Tuning a minibinder against a Listeria Tox-MPTase4 domain

The surface covered by the binder consisted of an exposed strand, the loops at either end of it, and the face of a neighboring helix. It belonged to a Tox-MPTase4 domain-containing protein from Listeria, and the binder was a 65-residue miniprotein. None of these designs was made or assayed, so every structure and outcome below is a computed prediction.

Target sequence: MEVVQKGDGTLAYAPKSDFHSPQLNIDGNASYSALMHEQQHYLDDLANGFPGNEFNFQVTNRLKSEFHAYMKEIKIAEQAGNKILANQLFENYIREKNQILYGVSNY

Starting binder: MRKLIEIARKLAKAKRIIIEPIKEGISRLTIIDKDGKSKIKEYTQEEIAEILELLGKIVEEAERQ

The predicted pose of the binder on its target:
Amino acid sequence: MEVVQKGDGTLAYAPKSDFHSPQLNIDGNASYSALMHEQQHYLDDLANGFPGNEFNFQVTNRLKSEFHAYMKEIKIAEQAGNKILANQLFENYIREKNQILYGVSNY
Amino acid sequence: MRKLIEIARKLAKAKRIIIEPIKEGISRLTIIDKDGKSKIKEYTQEEIAEILELLGKIVEEAERQ
Repeated sequence: MEVVQKGDGTLAYAPKSDFHSPQLNIDGNASYSALMHEQQHYLDDLANGFPGNEFNFQVTNRLKSEFHAYMKEIKIAEQAGNKILANQLFENYIREKNQILYGVSNY
Repeated sequence: MRKLIEIARKLAKAKRIIIEPIKEGISRLTIIDKDGKSKIKEYTQEEIAEILELLGKIVEEAERQ
């Protein structure tokens, strides 16, 4: 999930801001795992009624959103029997959680 | 009834896809092909959910090969 600065070539879900509507951008080279990650952000925001950037980037809300998205990817990897990928995804989740909590993420 | 699987197959070959909720229950779907040409269509939220599910299956199957 990102604050929108994207022009091209990237996969991201961006919540509503003062400058644009909510957007799910899907690059033609997206992996299945990455697609499902960003799709989960779209689905979570849909369920919340698209409340916008301030809500989505509040620390508690962002942690919940990233947890849901990473758990989707991890479940997919485990169902495919790919334990190595599942463990990598969990470590990626922990890294992003720490970035959100300790303040180096780009908003 | 639209052929949503045919739409998902086009999306799987596109350069970029943009999905934007524009009003209650309706989203705009922008498809940019590899030549840079775009098509824009509106779909219901239910249609978008089905299109995304089908696209996921196509992408997943392609990765297994």

The binder's first strand paired with the target through backbone hydrogen bonds, from binder Lys15, Ile17 and Ile19 to target Gly28, Ile26 and Leu24, respectively. Its second helix lay along target Tyr32, Leu35, Gln39, Tyr42 and Leu46. Each step mutated the working design, meaning the best binder so far, and was compared with it. All mutations were in the binder.

The first step was Ile51→Val/Val59→Ala, both in the second helix. Ile51 had no steady contact with the target, while Val59 packed against target Tyr32. The result was a large predicted loss. Ala59 still reached Tyr32 and Val51 made no lasting contact, but binder Ile18 no longer rested on target Asn25. Both mutations removed hydrophobic bulk, which may have loosened the interface or the binder's own core.

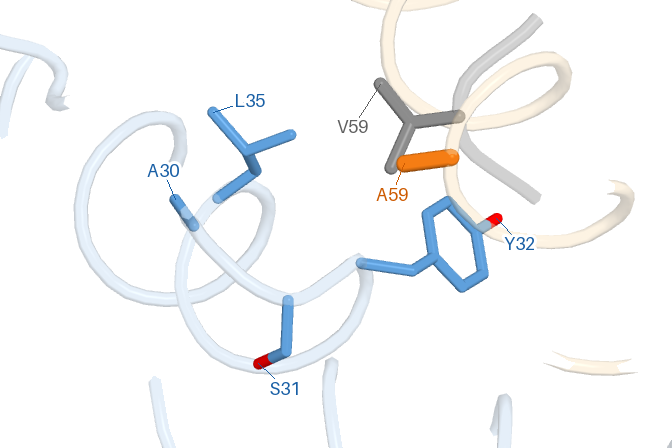
Val59→Ala beside target Ala30, Ser31, Tyr32 and Leu35, with the old side chain gray, the new one orange and the target's residues blue. These views use one predicted model apiece and draw its polar contacts as dashes; the description keeps to bonds found in a majority of the models.

Ile17→Val shortened a first-strand residue that both packed against target Ile26 and shared a backbone hydrogen bond with it. The modelled interaction got stronger, and this became the working design. Valine kept both contacts, so they do not explain the gain. Being branched at the β carbon, it suits a strand as isoleucine does, and its smaller size may have eased the fit.

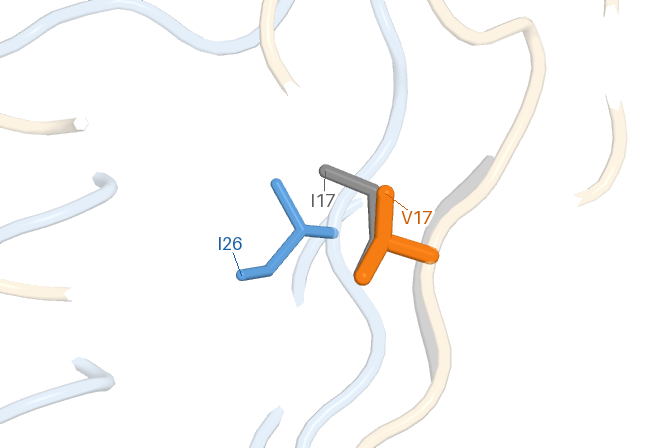
Ile17→Val next to target Ile26.

Next came Arg16→Tyr/Gly56→Trp. Arg16, in the first strand, hydrogen-bonded to target Asn25, and Gly56, in the second helix, grazed target Tyr32, Leu35 and Met36. The pair was predicted to destabilize the complex severely and was discarded. The binder could no longer be placed reliably on the target. Tryptophan may have been too large for the space over the glycine, although the tyrosine could also have contributed.

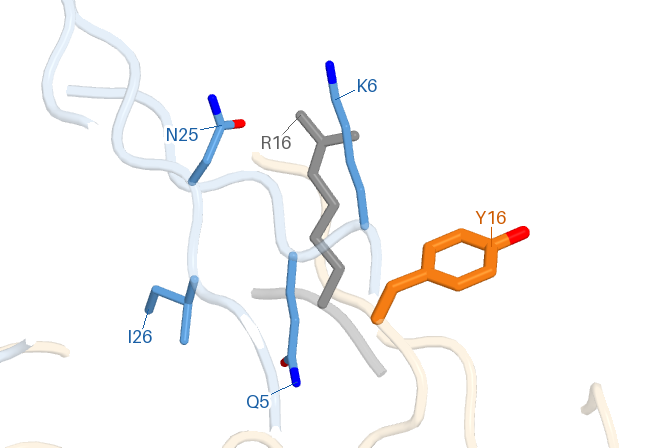
Arg16→Tyr with target Gln5, Lys6, Asn25 and Ile26.

Glu60→Asp removed one methylene from a second-helix side chain lying against target Tyr32. The predicted effect was negative. Aspartate still touched the tyrosine and carried the same charge, so its shorter reach or lower helix propensity was the likelier cause.

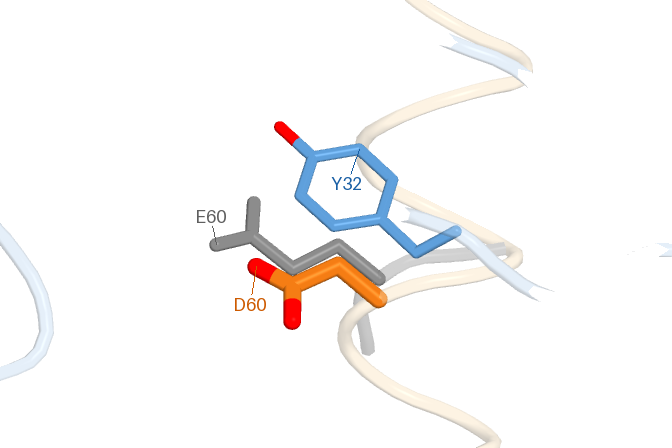
Glu60→Asp against target Tyr32.

In the first strand, Glu20 hydrogen-bonded to target Ser21 and packed against target Gln23. Replacing it, in Glu20→Phe, brought a large predicted loss. No trustworthy bound arrangement emerged, leaving no contacts to inspect. A bulky ring unable to form that hydrogen bond was plausibly a poor match for these polar neighbors.

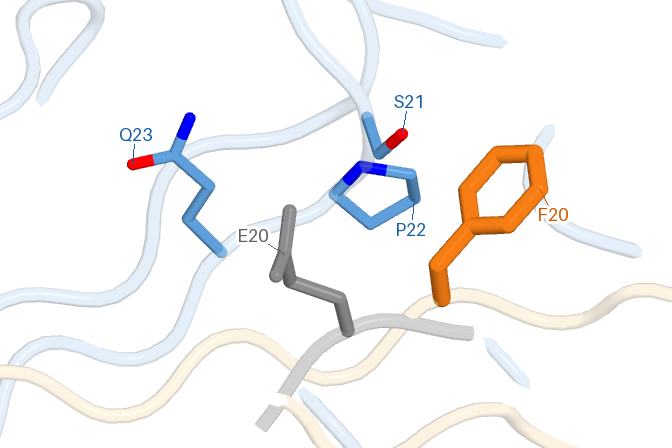
Glu20→Phe near target Ser21, Pro22 and Gln23.

Pro21→Ala changed the adjacent strand residue, which sat against target Pro22 and Phe50. This was predicted to stabilize the complex and was carried forward with Val17. Alanine retained both contacts and added a backbone hydrogen bond to Pro22. Proline has no amide hydrogen to donate, so replacing it probably let the strand pairing extend. Binder Ile19 and Ser27 also gained contacts with target Tyr42, while binder Glu20 lost its bond to target Ser21.

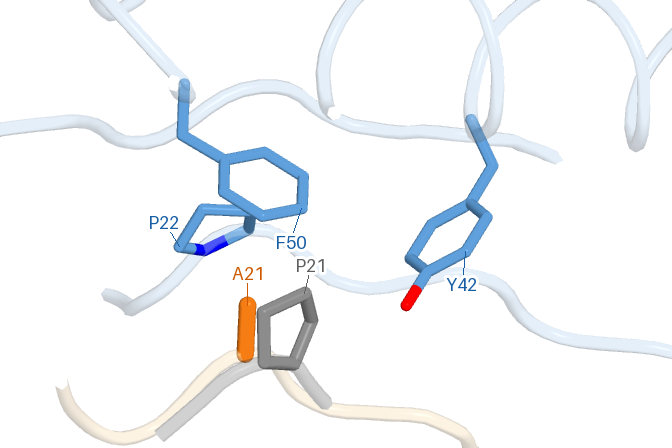
Pro21→Ala with target Pro22, Tyr42 and Phe50.

Glu60→Gln exchanged the acid lying on target Tyr32 for an amide of the same length. Predicted binding was essentially unchanged, and the working design kept its glutamate. Glutamine packed against the tyrosine too, suggesting that length mattered more here than charge.

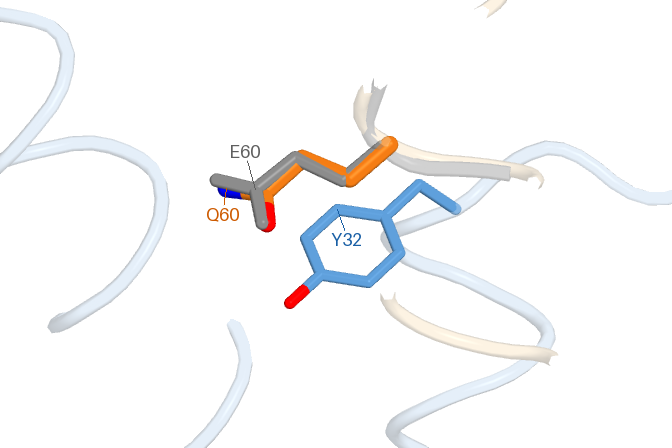
Glu60→Gln against target Tyr32.

Arg16→Gln put a shorter, neutral side chain in place of the strand arginine bonded to target Asn25. The modelled interaction became much weaker. Yet glutamine preserved that hydrogen bond, and binder Leu52 gained one from its backbone to target Gln39. The contacts offered no explanation for the loss.

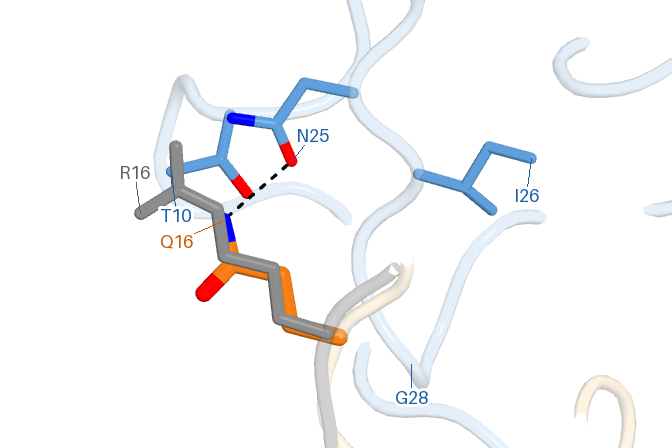
Arg16→Gln among target Thr10, Asn25, Ile26 and Gly28.

Val59→Leu enlarged a helix residue that by now touched both Tyr32 and Leu35 of the target. The predicted effect was strongly negative. Leucine reached the same two residues, but binder Leu52 lost its contact with target Tyr42, as though the extra bulk had shifted the helix. Together with the first step, this suggested a site sized for valine, although alanine had not been tried alone.

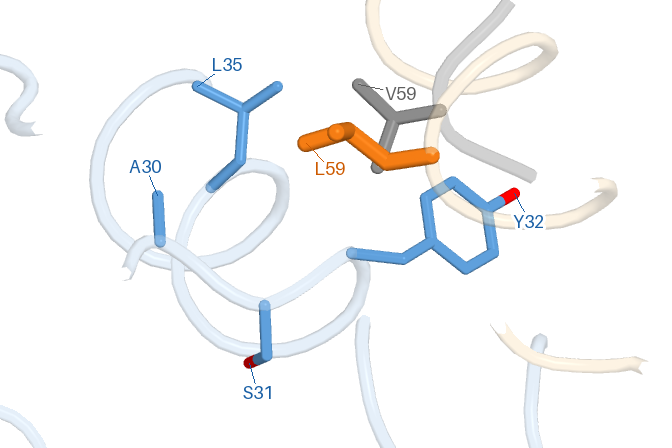
Val59→Leu beside target Ala30, Ser31, Tyr32 and Leu35.

Ser27→Asn/Ala49→Gly altered a second-strand serine that hydrogen-bonded to target Tyr42 and a second-helix alanine that just brushed target Leu43. A large loss was predicted. Asn27 maintained the hydrogen bond, whereas Gly49 had no steady contact. Glycine offers no side chain for packing and tends to weaken helices, making it a plausible cause, but the two mutations were not separated.

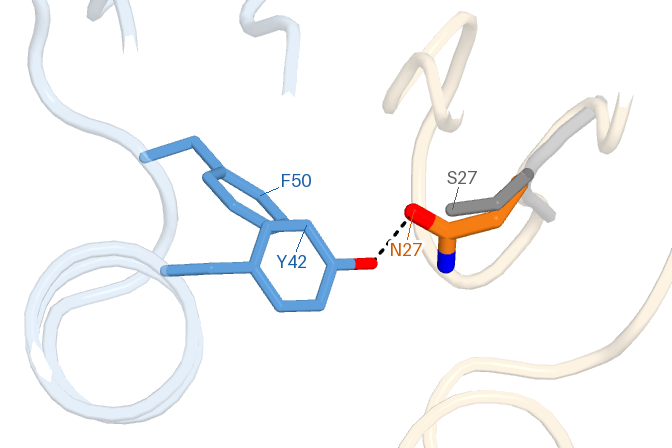
Ser27→Asn with target Tyr42 and Phe50.

The following step was Ala14→Gly/Leu52→Met. Ala14, in a loop, lightly touched target Gly28, and Leu52, in the second helix, packed among target Leu24, Gln39 and Tyr42. Together the mutations were predicted to destabilize the complex greatly. Gly14 kept its faint contact, Met52 traded Tyr42 for target Ile26, and binder Val59 lost target Leu35. Flexible methionine may have filled the site less well than branched leucine, or the glycine may have loosened the loop.

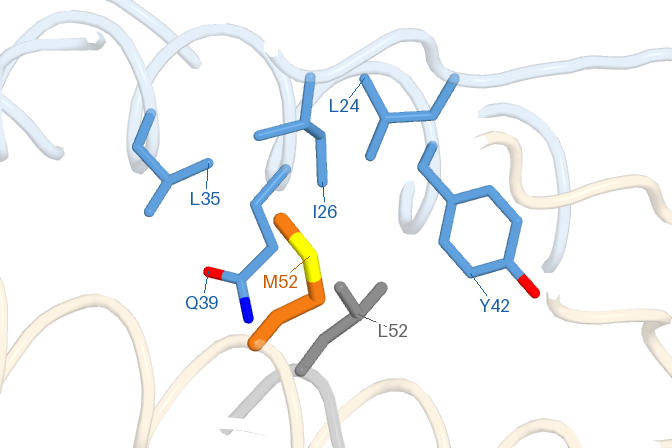
Leu52→Met among target Leu24, Ile26, Leu35, Gln39 and Tyr42.

Glu63→Trp lay near the end of the second helix, where glutamate packed against target Ser31 and Tyr32 and hydrogen-bonded to the Tyr32 backbone. The modelled interaction weakened sharply. Tryptophan touched target Tyr32, Ser33, Ile76, Ala77 and Leu85, and its backbone bonded to target Asn82. However, the original hydrogen bond disappeared, binder Leu52 lost target Leu24, and binder Val59 lost target Leu35. The ring apparently found new partners at the expense of the established packing.

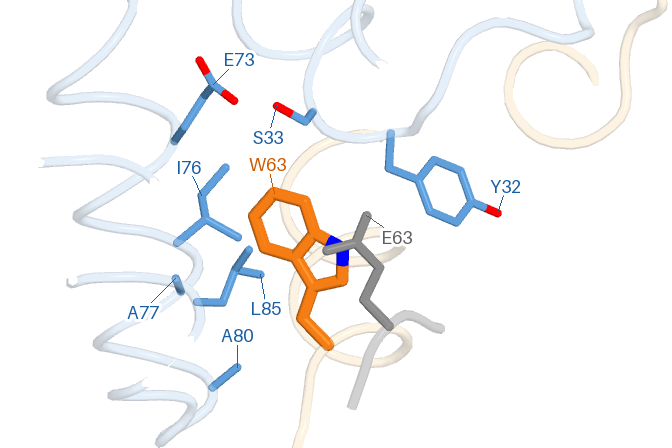
Glu63→Trp, with the old binder laid onto the new pose, beside target Tyr32, Ser33, Glu73, Ile76, Ala77, Ala80 and Leu85.

Glu60→Asp was then tried with Ala21 present, once more shortening the side chain on target Tyr32. It gave a predicted loss, as it had earlier. Aspartate stayed on the tyrosine, but binder Val59 slipped off target Leu35, consistent with a shorter residue supporting this end of the helix less well.

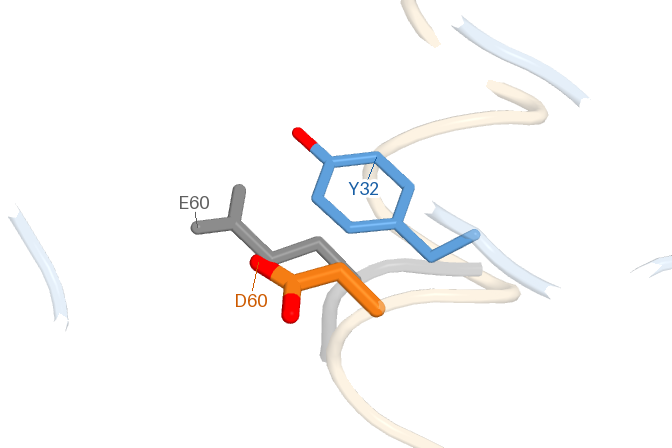
Glu60→Asp beside target Tyr32.

Ala21→Asn/Lys23→Arg changed two first-strand residues. Ala21 contacted target Pro22 and Phe50, with a backbone bond to the former, while Lys23 had no regular partner on the target. The predicted effect was negative. Asn21 reproduced the alanine's contacts and Arg23 added none, but binder Ser27 lost its hydrogen bond to target Tyr42. A polar amide may suit the nonpolar proline and phenylalanine poorly, though the arginine could not be ruled out.

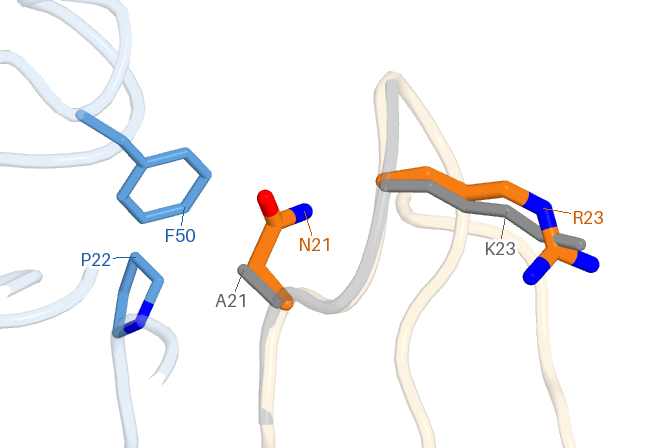
Ala21→Asn/Lys23→Arg with target Pro22 and Phe50.

Ala49→Val/Glu60→Gln combined two second-helix mutations, at the alanine that skimmed target Leu43 and the glutamate on target Tyr32. There was a predicted gain, and both entered the working design. Val49 now packed against Leu43 and Gln60 remained on Tyr32, although binder Ile19 and Ser27 lost their contacts with target Tyr42. Because Gln60 alone had made no appreciable difference in the same background, the gain probably came from valine filling the hydrophobic gap beside Leu43.

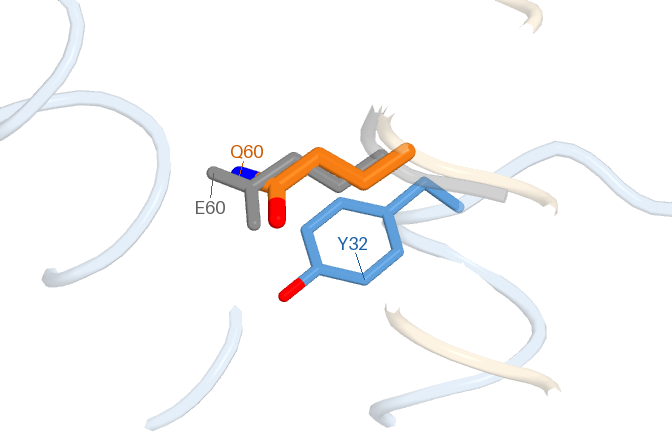
Glu60→Gln alongside target Tyr32.

Lys10→Leu affected a first-helix residue with no steady target contact. The modelled interaction got weaker. Leucine did not engage the target either, and elsewhere binder Ile19 regained target Tyr42 while binder Leu55 reached target Ile26. These contacts did not account for the loss, which may have arisen within the binder itself.

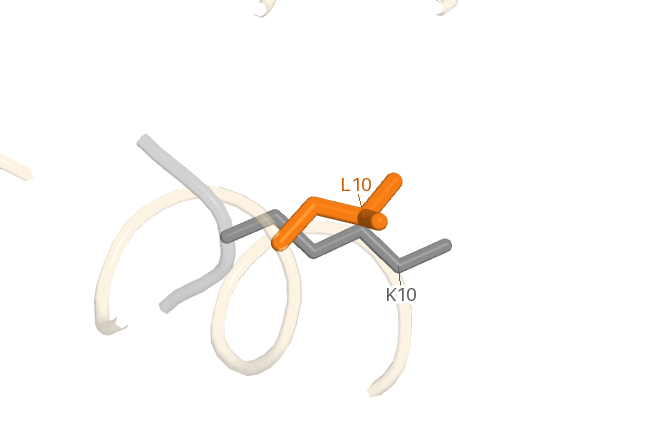
Lys10→Leu, with no target residue close enough to be drawn.

Arg16→Gln was revisited with Val49 and Gln60 in place, the arginine still bonded to target Asn25. This time the predicted effect was neutral, and arginine was retained. Glutamine bonded instead to the backbone of target Thr10 and Ile26. These alternative partners may have compensated, but the contrast with its earlier large predicted loss showed that a mutation's effect can depend on its background.

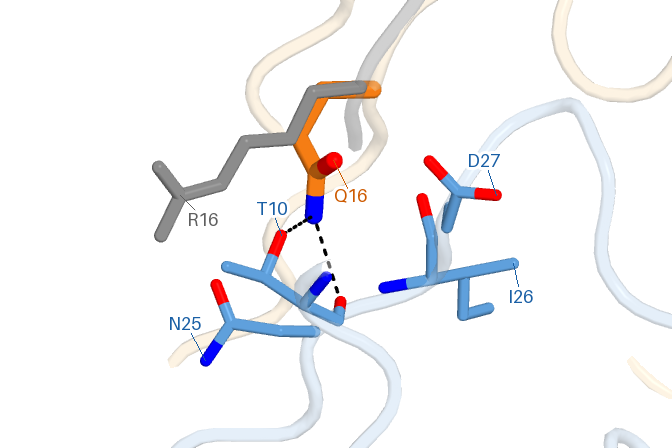
Arg16→Gln near target Thr10, Asn25, Ile26 and Asp27.

The best design overall carried Ile17→Val/Pro21→Ala/Ala49→Val/Glu60→Gln. It showed a large predicted gain over the starting binder, and its interface was modelled with confidence.

Final binder: MRKLIEIARKLAKAKRVIIEAIKEGISRLTIIDKDGKSKIKEYTQEEIVEILELLGKIVQEAERQ

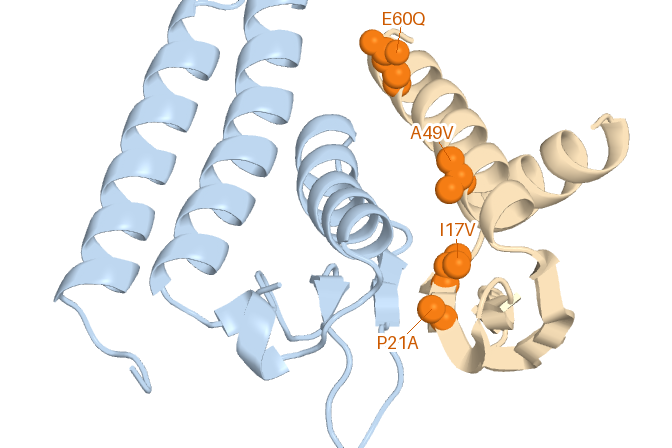
The whole final complex, with the target pale blue, the binder pale orange and the side chains that differ from the start as orange spheres.

Against this target, the predictions favored a strand paired through binder positions 15, 17, 19 and 21 with target Gly28, Ile26, Leu24 and Pro22. Valine was preferred to isoleucine at 17, and position 21 was best served by a small residue with a free backbone amide. Polar side chains suited 16 and 20, with arginine the safer choice at 16 and glutamate preferred to phenylalanine at 20.

Along the binder's helix, the predictions favored closely fitted aliphatic residues: Val49 on target Leu43, Leu52 among target Leu24, Gln39 and Tyr42, and Val59 on target Tyr32 and Leu35. Target Tyr32 was further held by glutamate or glutamine at binder position 60 and by binder Glu63, which bonded to its backbone. The predictions argued against proline at 21, leucine at 10 or 59, aspartate at 60 and large aromatics at 20 or 63. New glycines, methionine at 52 and tryptophan at 56 also looked unfavorable, although each was tried only alongside another mutation.